Engineer: The target is a lysozyme from Methylobacter, possibly one domain of it. What is the site like?

Analyst: It spans helices, strands and loops, mixing aromatic, aliphatic and charged side chains. All structures and binding effects here are computed, not measured.

Engineer: The target sequence is MNKKHRLSQHGINLLKQFEGFSPLIYNCPAGKATIGYGHVLTSGERDLGYVTDAQAEALLRTDCEIAENYINATAAGKGSLNDGYSLNQNQFDALVLLVFNIGISAYRHSTLLRRLQNGDKTGASEQFLIWNKITANGVKQVSRGLVNRRAAERELFLTL

The starting minibinder, our first parent, is MVPDEDTRIARLAVALLEYLPKVDPELFKIVQAILQRYFQERRQRRFDDDRSGRGGRIEGEDD

Backbone model:
Amino acid sequence: MNKKHRLSQHGINLLKQFEGFSPLIYNCPAGKATIGYGHVLTSGERDLGYVTDAQAEALLRTDCEIAENYINATAAGKGSLNDGYSLNQNQFDALVLLVFNIGISAYRHSTLLRRLQNGDKTGASEQFLIWNKITANGVKQVSRGLVNRRAAERELFLTL
Amino acid sequence: MVPDEDTRIARLAVALLEYLPKVDPELFKIVQAILQRYFQERRQRRFDDDRSGRGGRIEGEDD
């Protein structure tokens, strides 16, 4: 039975570096009201005014729970025909950072997840590098920021 | 890990936003508006770098 994980402080710190911090509400390019470390405001949060770093981190940890729960479930073998797989903390953190960014649907259908489920950790690590394109306004292109982010996430995944 | 410059600037902004209403509510409103514009423009520059990918759908080769 694989150990259940939660995003470590090191993992949250790295995610903070990628997402960046705003103490005040701003609009993302999709027009969504956003605050903290990339947190899209819910209707109950419209009167926040500003957030401290601690409040923004709490929101970020809550936002990560869906990814954490999904990764833990697949590692336990739930929702698949395999027996699951093991993760150390660094591997788990790297996967959370990736899934937070690309979304659960993309991750569920990824070659990365299939390679994990087949015990191929090296092959899974290479699959981080392919998630580097963005389709915005109908144009698909490689993002330099995502190239760098994927490389850092892969490096974390490979750190024992 | 050392916090990046954006985080340090934001923490200083929060400290200012907590202090000013207590001593000068009119200055607070002015400073808040300035900081709001500053963080909006800074976030736009960060979206242009696309490190978060929040501006659109992120894709790999498994489409």

Mutations are always in the binder. What does I58A do, in a loop of a parent with no reliable pose?

Analyst: Predicted binding is unchanged. The pose stays uncertain, so no contacts can be interpreted.

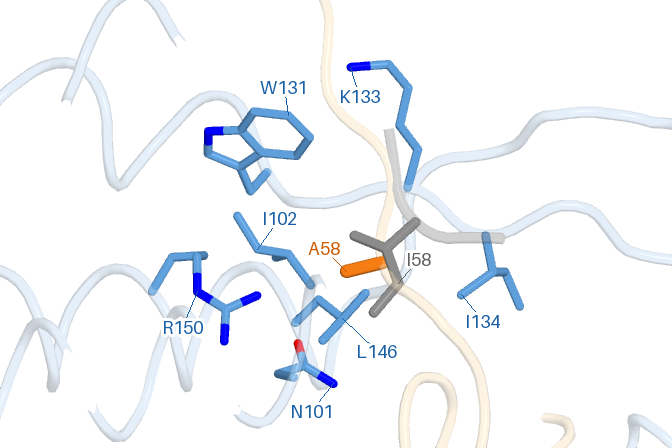
I58A near target N101, W131 and L146, with the old side chain gray, the new one orange and target residues blue. Only one of the repeated predictions is pictured each time, with dashes for its possible hydrogen bonds; only those that persist from model to model count as bonds in the text.

Engineer: And F47Y, in helix 2, where the old contacts are equally uncertain?

Analyst: Predicted affinity is about the same. The tyrosine lies against target Y26, C28 and P29, but we keep the parent.

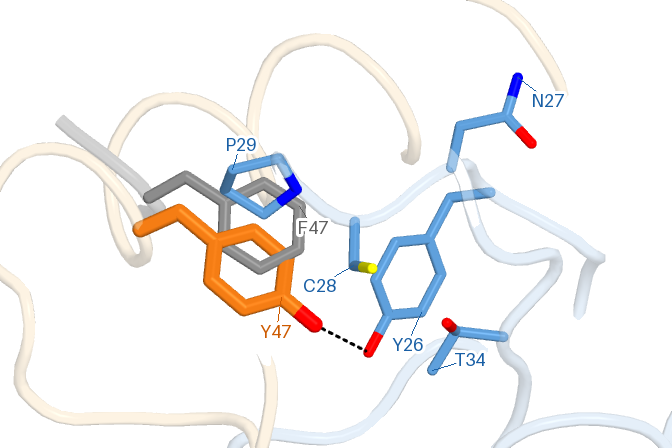
F47Y with target Y26, C28 and P29.

Engineer: What about V14A in helix 1 with F47M, from that same unsettled parent?

Analyst: The modelled interaction gets stronger, and both carry forward. A14 nestles against target F21 and P23, while M47 meets P29. The smaller alanine may let the helix approach, though the mutations' effects can't be separated.

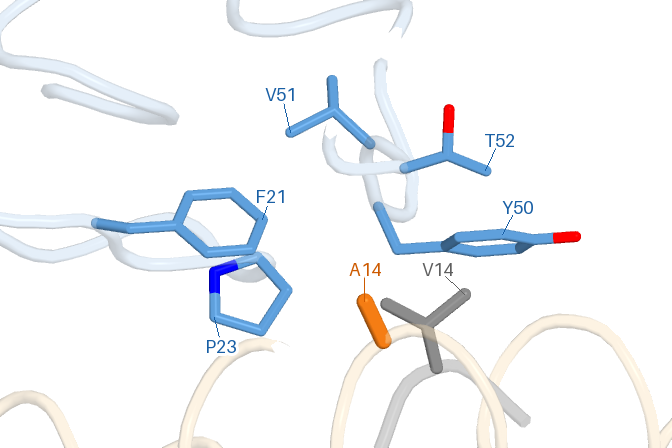
V14A with target F21 and P23.

Engineer: Helix 2's R43 hydrogen-bonds to the target's E19 backbone and to Y26, which it also leans on. What does R43M do?

Analyst: It is predicted to improve binding and becomes the parent. Methionine gives up those bonds and rests on target S22 and Y26, while binder E59 gains a backbone bond to target N132. A flexible, nonpolar side chain probably suits this aromatic patch.

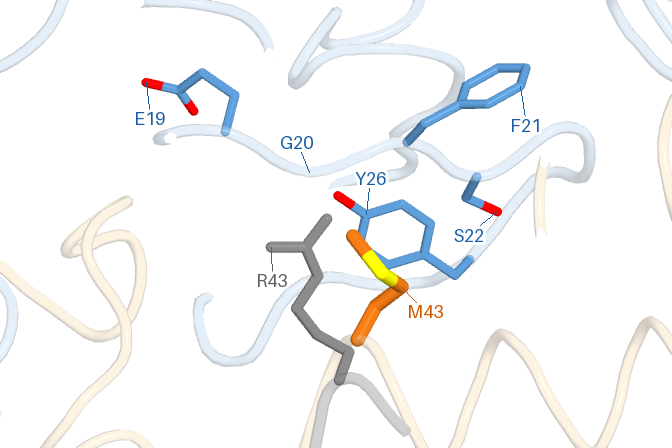
R43M with target E19, S22 and Y26.

Engineer: Now R11N, A13G, M43Q and S52A. On the target, R11 engages F21, Y37 and D53, A13 grazes P23, M43 covers S22 and Y26, and S52 contacts F18, E19 and N101.

Analyst: Predicted binding is reduced. N11 keeps only target F21, G13 has no steady partner, and A52 loses its hydrogen bonds. Q43 adds a bond to the target's E19 backbone, but the losses presumably outweigh it. Glycine may also loosen helix 1.

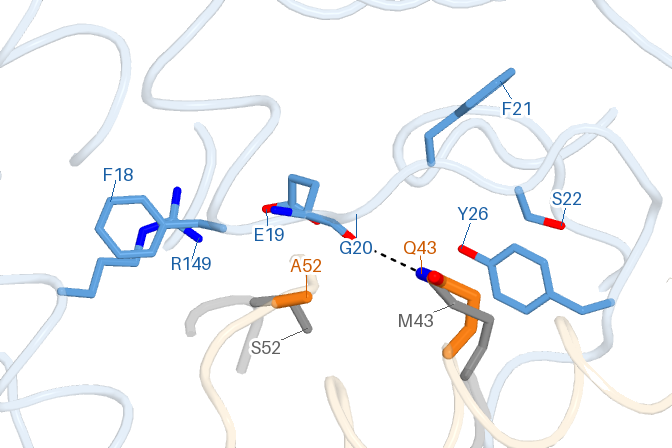
M43Q and S52A with target F18, E19, S22 and Y26.

Engineer: How about P21E, D48L and G55H? P21 has no steady contact, D48 bonds to the backbone of target R144 and G145, and G55 brushes target P29, I134 and A136.

Analyst: Predicted affinity is higher, so this is the new parent. E21 hydrogen-bonds to target Y50, L48 sits on P29, and H55 meets C28 and V40. Removing a proline may also steady helix 1, but no mutation earns the credit alone.

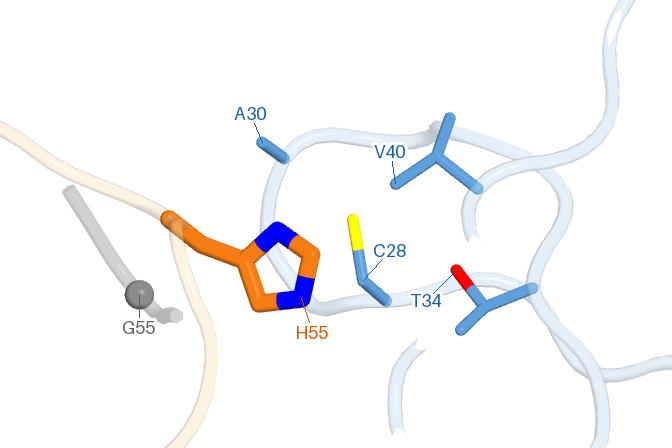
G55H with target C28 and V40, the old binder laid onto the new pose.

Engineer: Take R11Q, D49L and D63S. R11 forms a salt bridge with target D53 but lies near the like-charged K16; the binder's aspartates skim target G145 and K140.

Analyst: Predicted binding is unchanged, and the parent stays. Q11 retains packing on target F21 and D53 and a bond to Y37; L49 and S63 find no steady partners. Losing repulsion may offset losing the salt bridge.

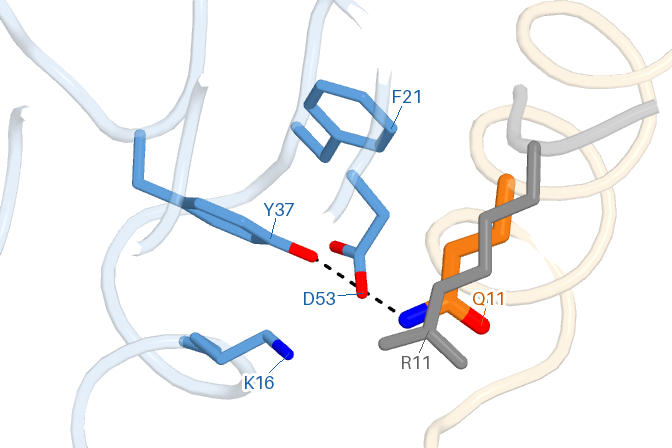
R11Q with target K16, F21, Y37 and D53.

Engineer: And Q36N, F39V, S52L and D62E? Q36 bonds to the target's I25 backbone, and F39 covers target S22 and P23. S52 makes only glancing contacts, D62 no steady ones.

Analyst: The modelled interaction gets much weaker. N36 loses the bond, and V39 shifts to target L24 and Y26. Shortening both side chains may unseat helix 2, despite L52 reaching target P29 and I134 and E62 pairing with K140.

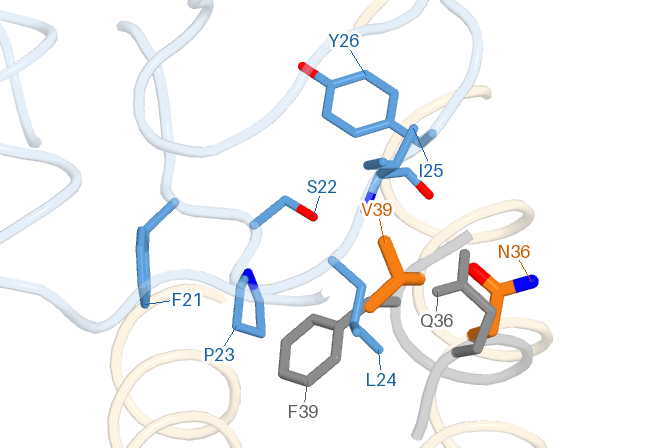
F39V and Q36N with target S22, P23, L24 and I25.

Engineer: What of Q32A, L48Y and D50S? Q32 rests on target L24, L48 on P29, and D50 grazes G145 and L146.

Analyst: There is little change in predicted affinity, so none is kept. A32 and S50 hardly touch the target, and Y48 has no steady contact. The old contacts seem dispensable, or perhaps new packing by binder Q36 and H55 compensates.

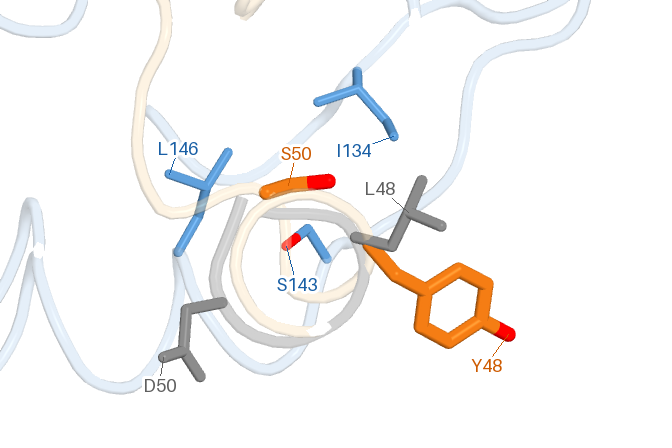
D50S and L48Y with target I134, S143 and L146, the old binder laid onto the new pose.

Engineer: Consider T7R, S52W, G56Y and E61Q. T7 brushes target Y37, S52 touches lightly, G56 has no steady partner, and E61 hydrogen-bonds to target T111.

Analyst: This set is predicted to impair binding. R7 reaches target K16 and Y37, Y56 reaches P29, and W52 adds little. Q61 loses its bond, and binder R11 and A14 lose contacts too. Extra bulk may disturb the fit.

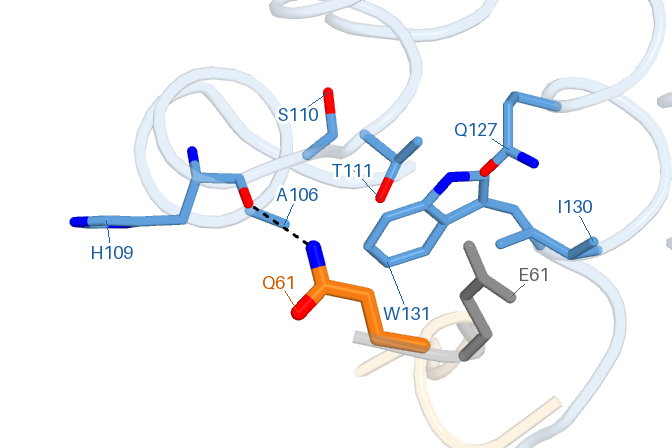
E61Q with target T111 and I130.

Engineer: And E18T alone? Binder E18 lies against target Y50.

Analyst: Predicted binding holds level, and the parent remains. Threonine only skims target Y50 and T52, suggesting that the glutamate's packing matters little.

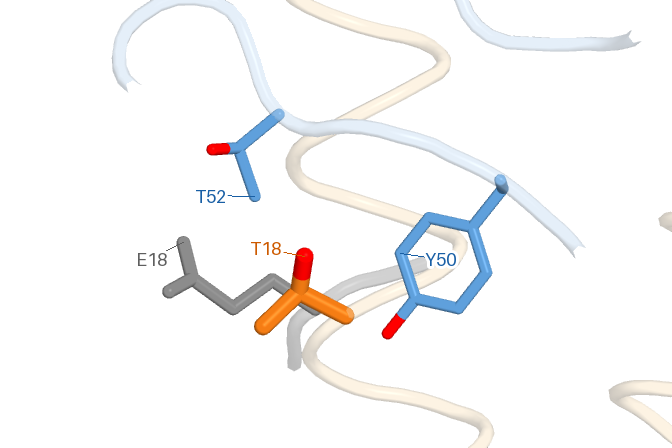
E18T with target Y50 and T52.

Engineer: What happens with T7K, L35M, R57F and E59L? T7 and L35 graze target Y37 and L24. R57 bonds backbone to backbone with target T135, while E59 hydrogen-bonds to K133 and T135 and pairs with K140.

Analyst: Predicted affinity is far lower. K7 gains bonds to the backbone of target Q17 and E19, while M35 and F57 keep the old contacts. L59 keeps backbone pairing but loses the side-chain bond and salt bridge, a plausible but unisolated cause.

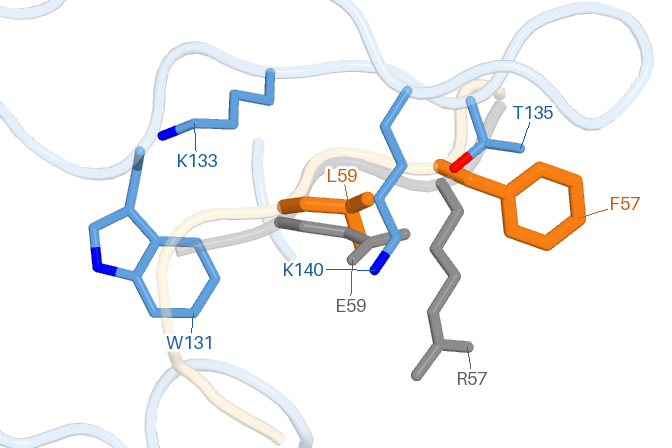
E59L and R57F with target K133, T135 and K140.

Engineer: What about A14M, where the alanine sits against target F21 and P23?

Analyst: The modelled interaction gets much weaker. Methionine touches target P23 and T52 but leaves F21, and binder R11 loses contacts with target F21, Y37 and D53. The larger side chain probably props helix 1 away.

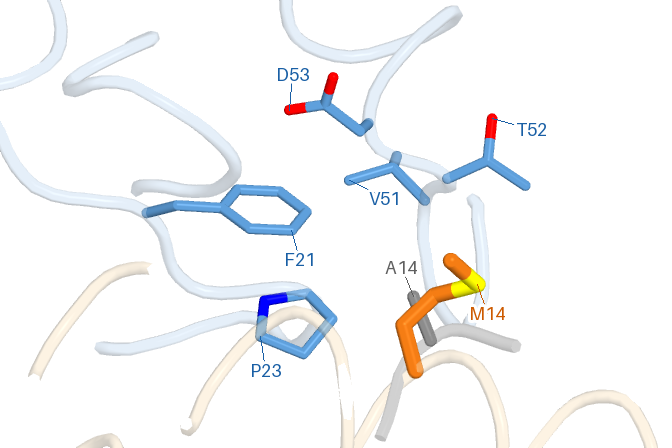
A14M with target F21, P23 and T52.

Engineer: Now M1V, R11H, E59Q and E61N. On the target, M1 touches Q17, R11 engages F21, Y37 and D53, E59 holds K133, T135 and K140, and E61 bonds to T111.

Analyst: Predicted binding is essentially unchanged, so the parent stands. V1 keeps its contact, H11 hydrogen-bonds to target D53, and N61 loses its bond. Q59 preserves the bonds to target K133 and T135 without a salt bridge, so polarity may matter more than charge there.

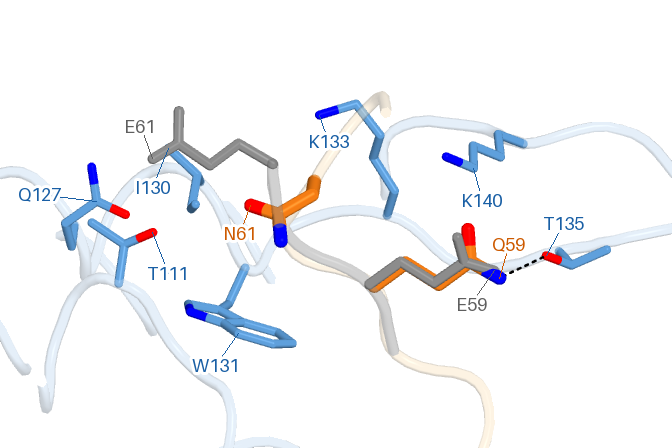
E59Q and E61N with target T111, K133, T135 and K140.

Engineer: And T7N, Q32R, R51G and G60E? On the target, T7 brushes Y37, Q32 rests on L24, R51 lies on G145 and L146, and G60 skims I130 and W131.

Analyst: Predicted binding is improved, and all carry forward. N7 bonds to the backbone of target K16 and F21, and R32 stays on L24. G51's backbone bonds to target N101, while E60 lies against I130 and W131 and bonds to K140 through its backbone. The added bonds may anchor both helix and tail, though individual shares are unknown.

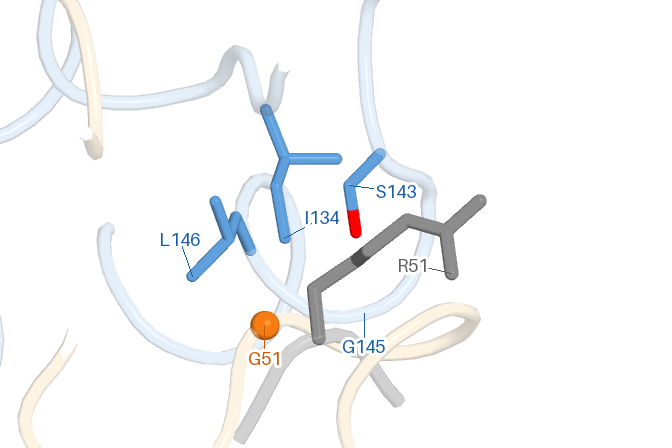
R51G with target G145 and L146.

Engineer: How do R32T, M43Q and R46Q fare? R32 touches target L24, M43 covers G20, F21, S22 and Y26, and R46 bonds to the backbone of Q17 and F18.

Analyst: Predicted binding is weaker, and the pose shifts. T32 scarcely reaches target L24, Q43 keeps only Y26, and Q46 has no steady contact. Helix 2 probably loses its seating, since binder Q44 and M47 shed contacts too.

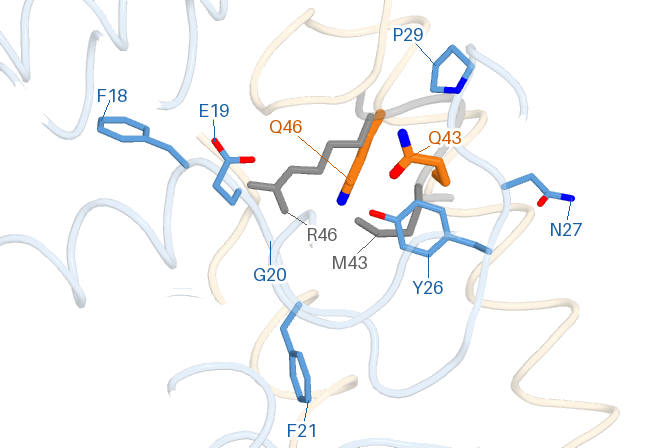
M43Q and R46Q with target F18, G20, F21 and Y26.

Engineer: Which design is best overall?

Analyst: The parent that gained T7N, Q32R, R51G and G60E. Its interface is confidently modelled, and its predicted binding is far stronger than the start's. Its sequence is MVPDEDNRIARLAAALLEYLEKVDPELFKIVRAILQRYFQERMQRRMLDDGSGRHGRIEEEDD

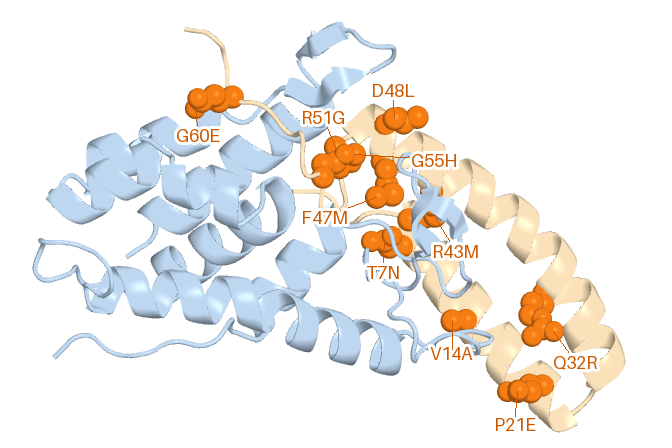
The final complex, target pale blue and binder pale orange, with side chains that differ from the start as orange spheres.

Engineer: So what does this target want?

Analyst: The predictions favor helices seated along target G20 to P29. The clearest evidence supports a small alanine at binder position 14, against target F21 and P23, and methionine at 43, over target S22 and Y26. Grouped mutations suggest keeping aromatic F39 and nonpolar M47 for packing, N7, Q36 and R46 to hydrogen-bond to the target's backbone, and E21 for target Y50.

In the binder's tail, they favor G51 near target N101, a polar residue at 59 for target T135, and E60 against target I130 and W131. Position 11 tolerates arginine, glutamine or histidine. Avoid bulk at 14 and, less certainly, shorter side chains at 36, 39 and 46, glutamine at 43 and leucine at 59.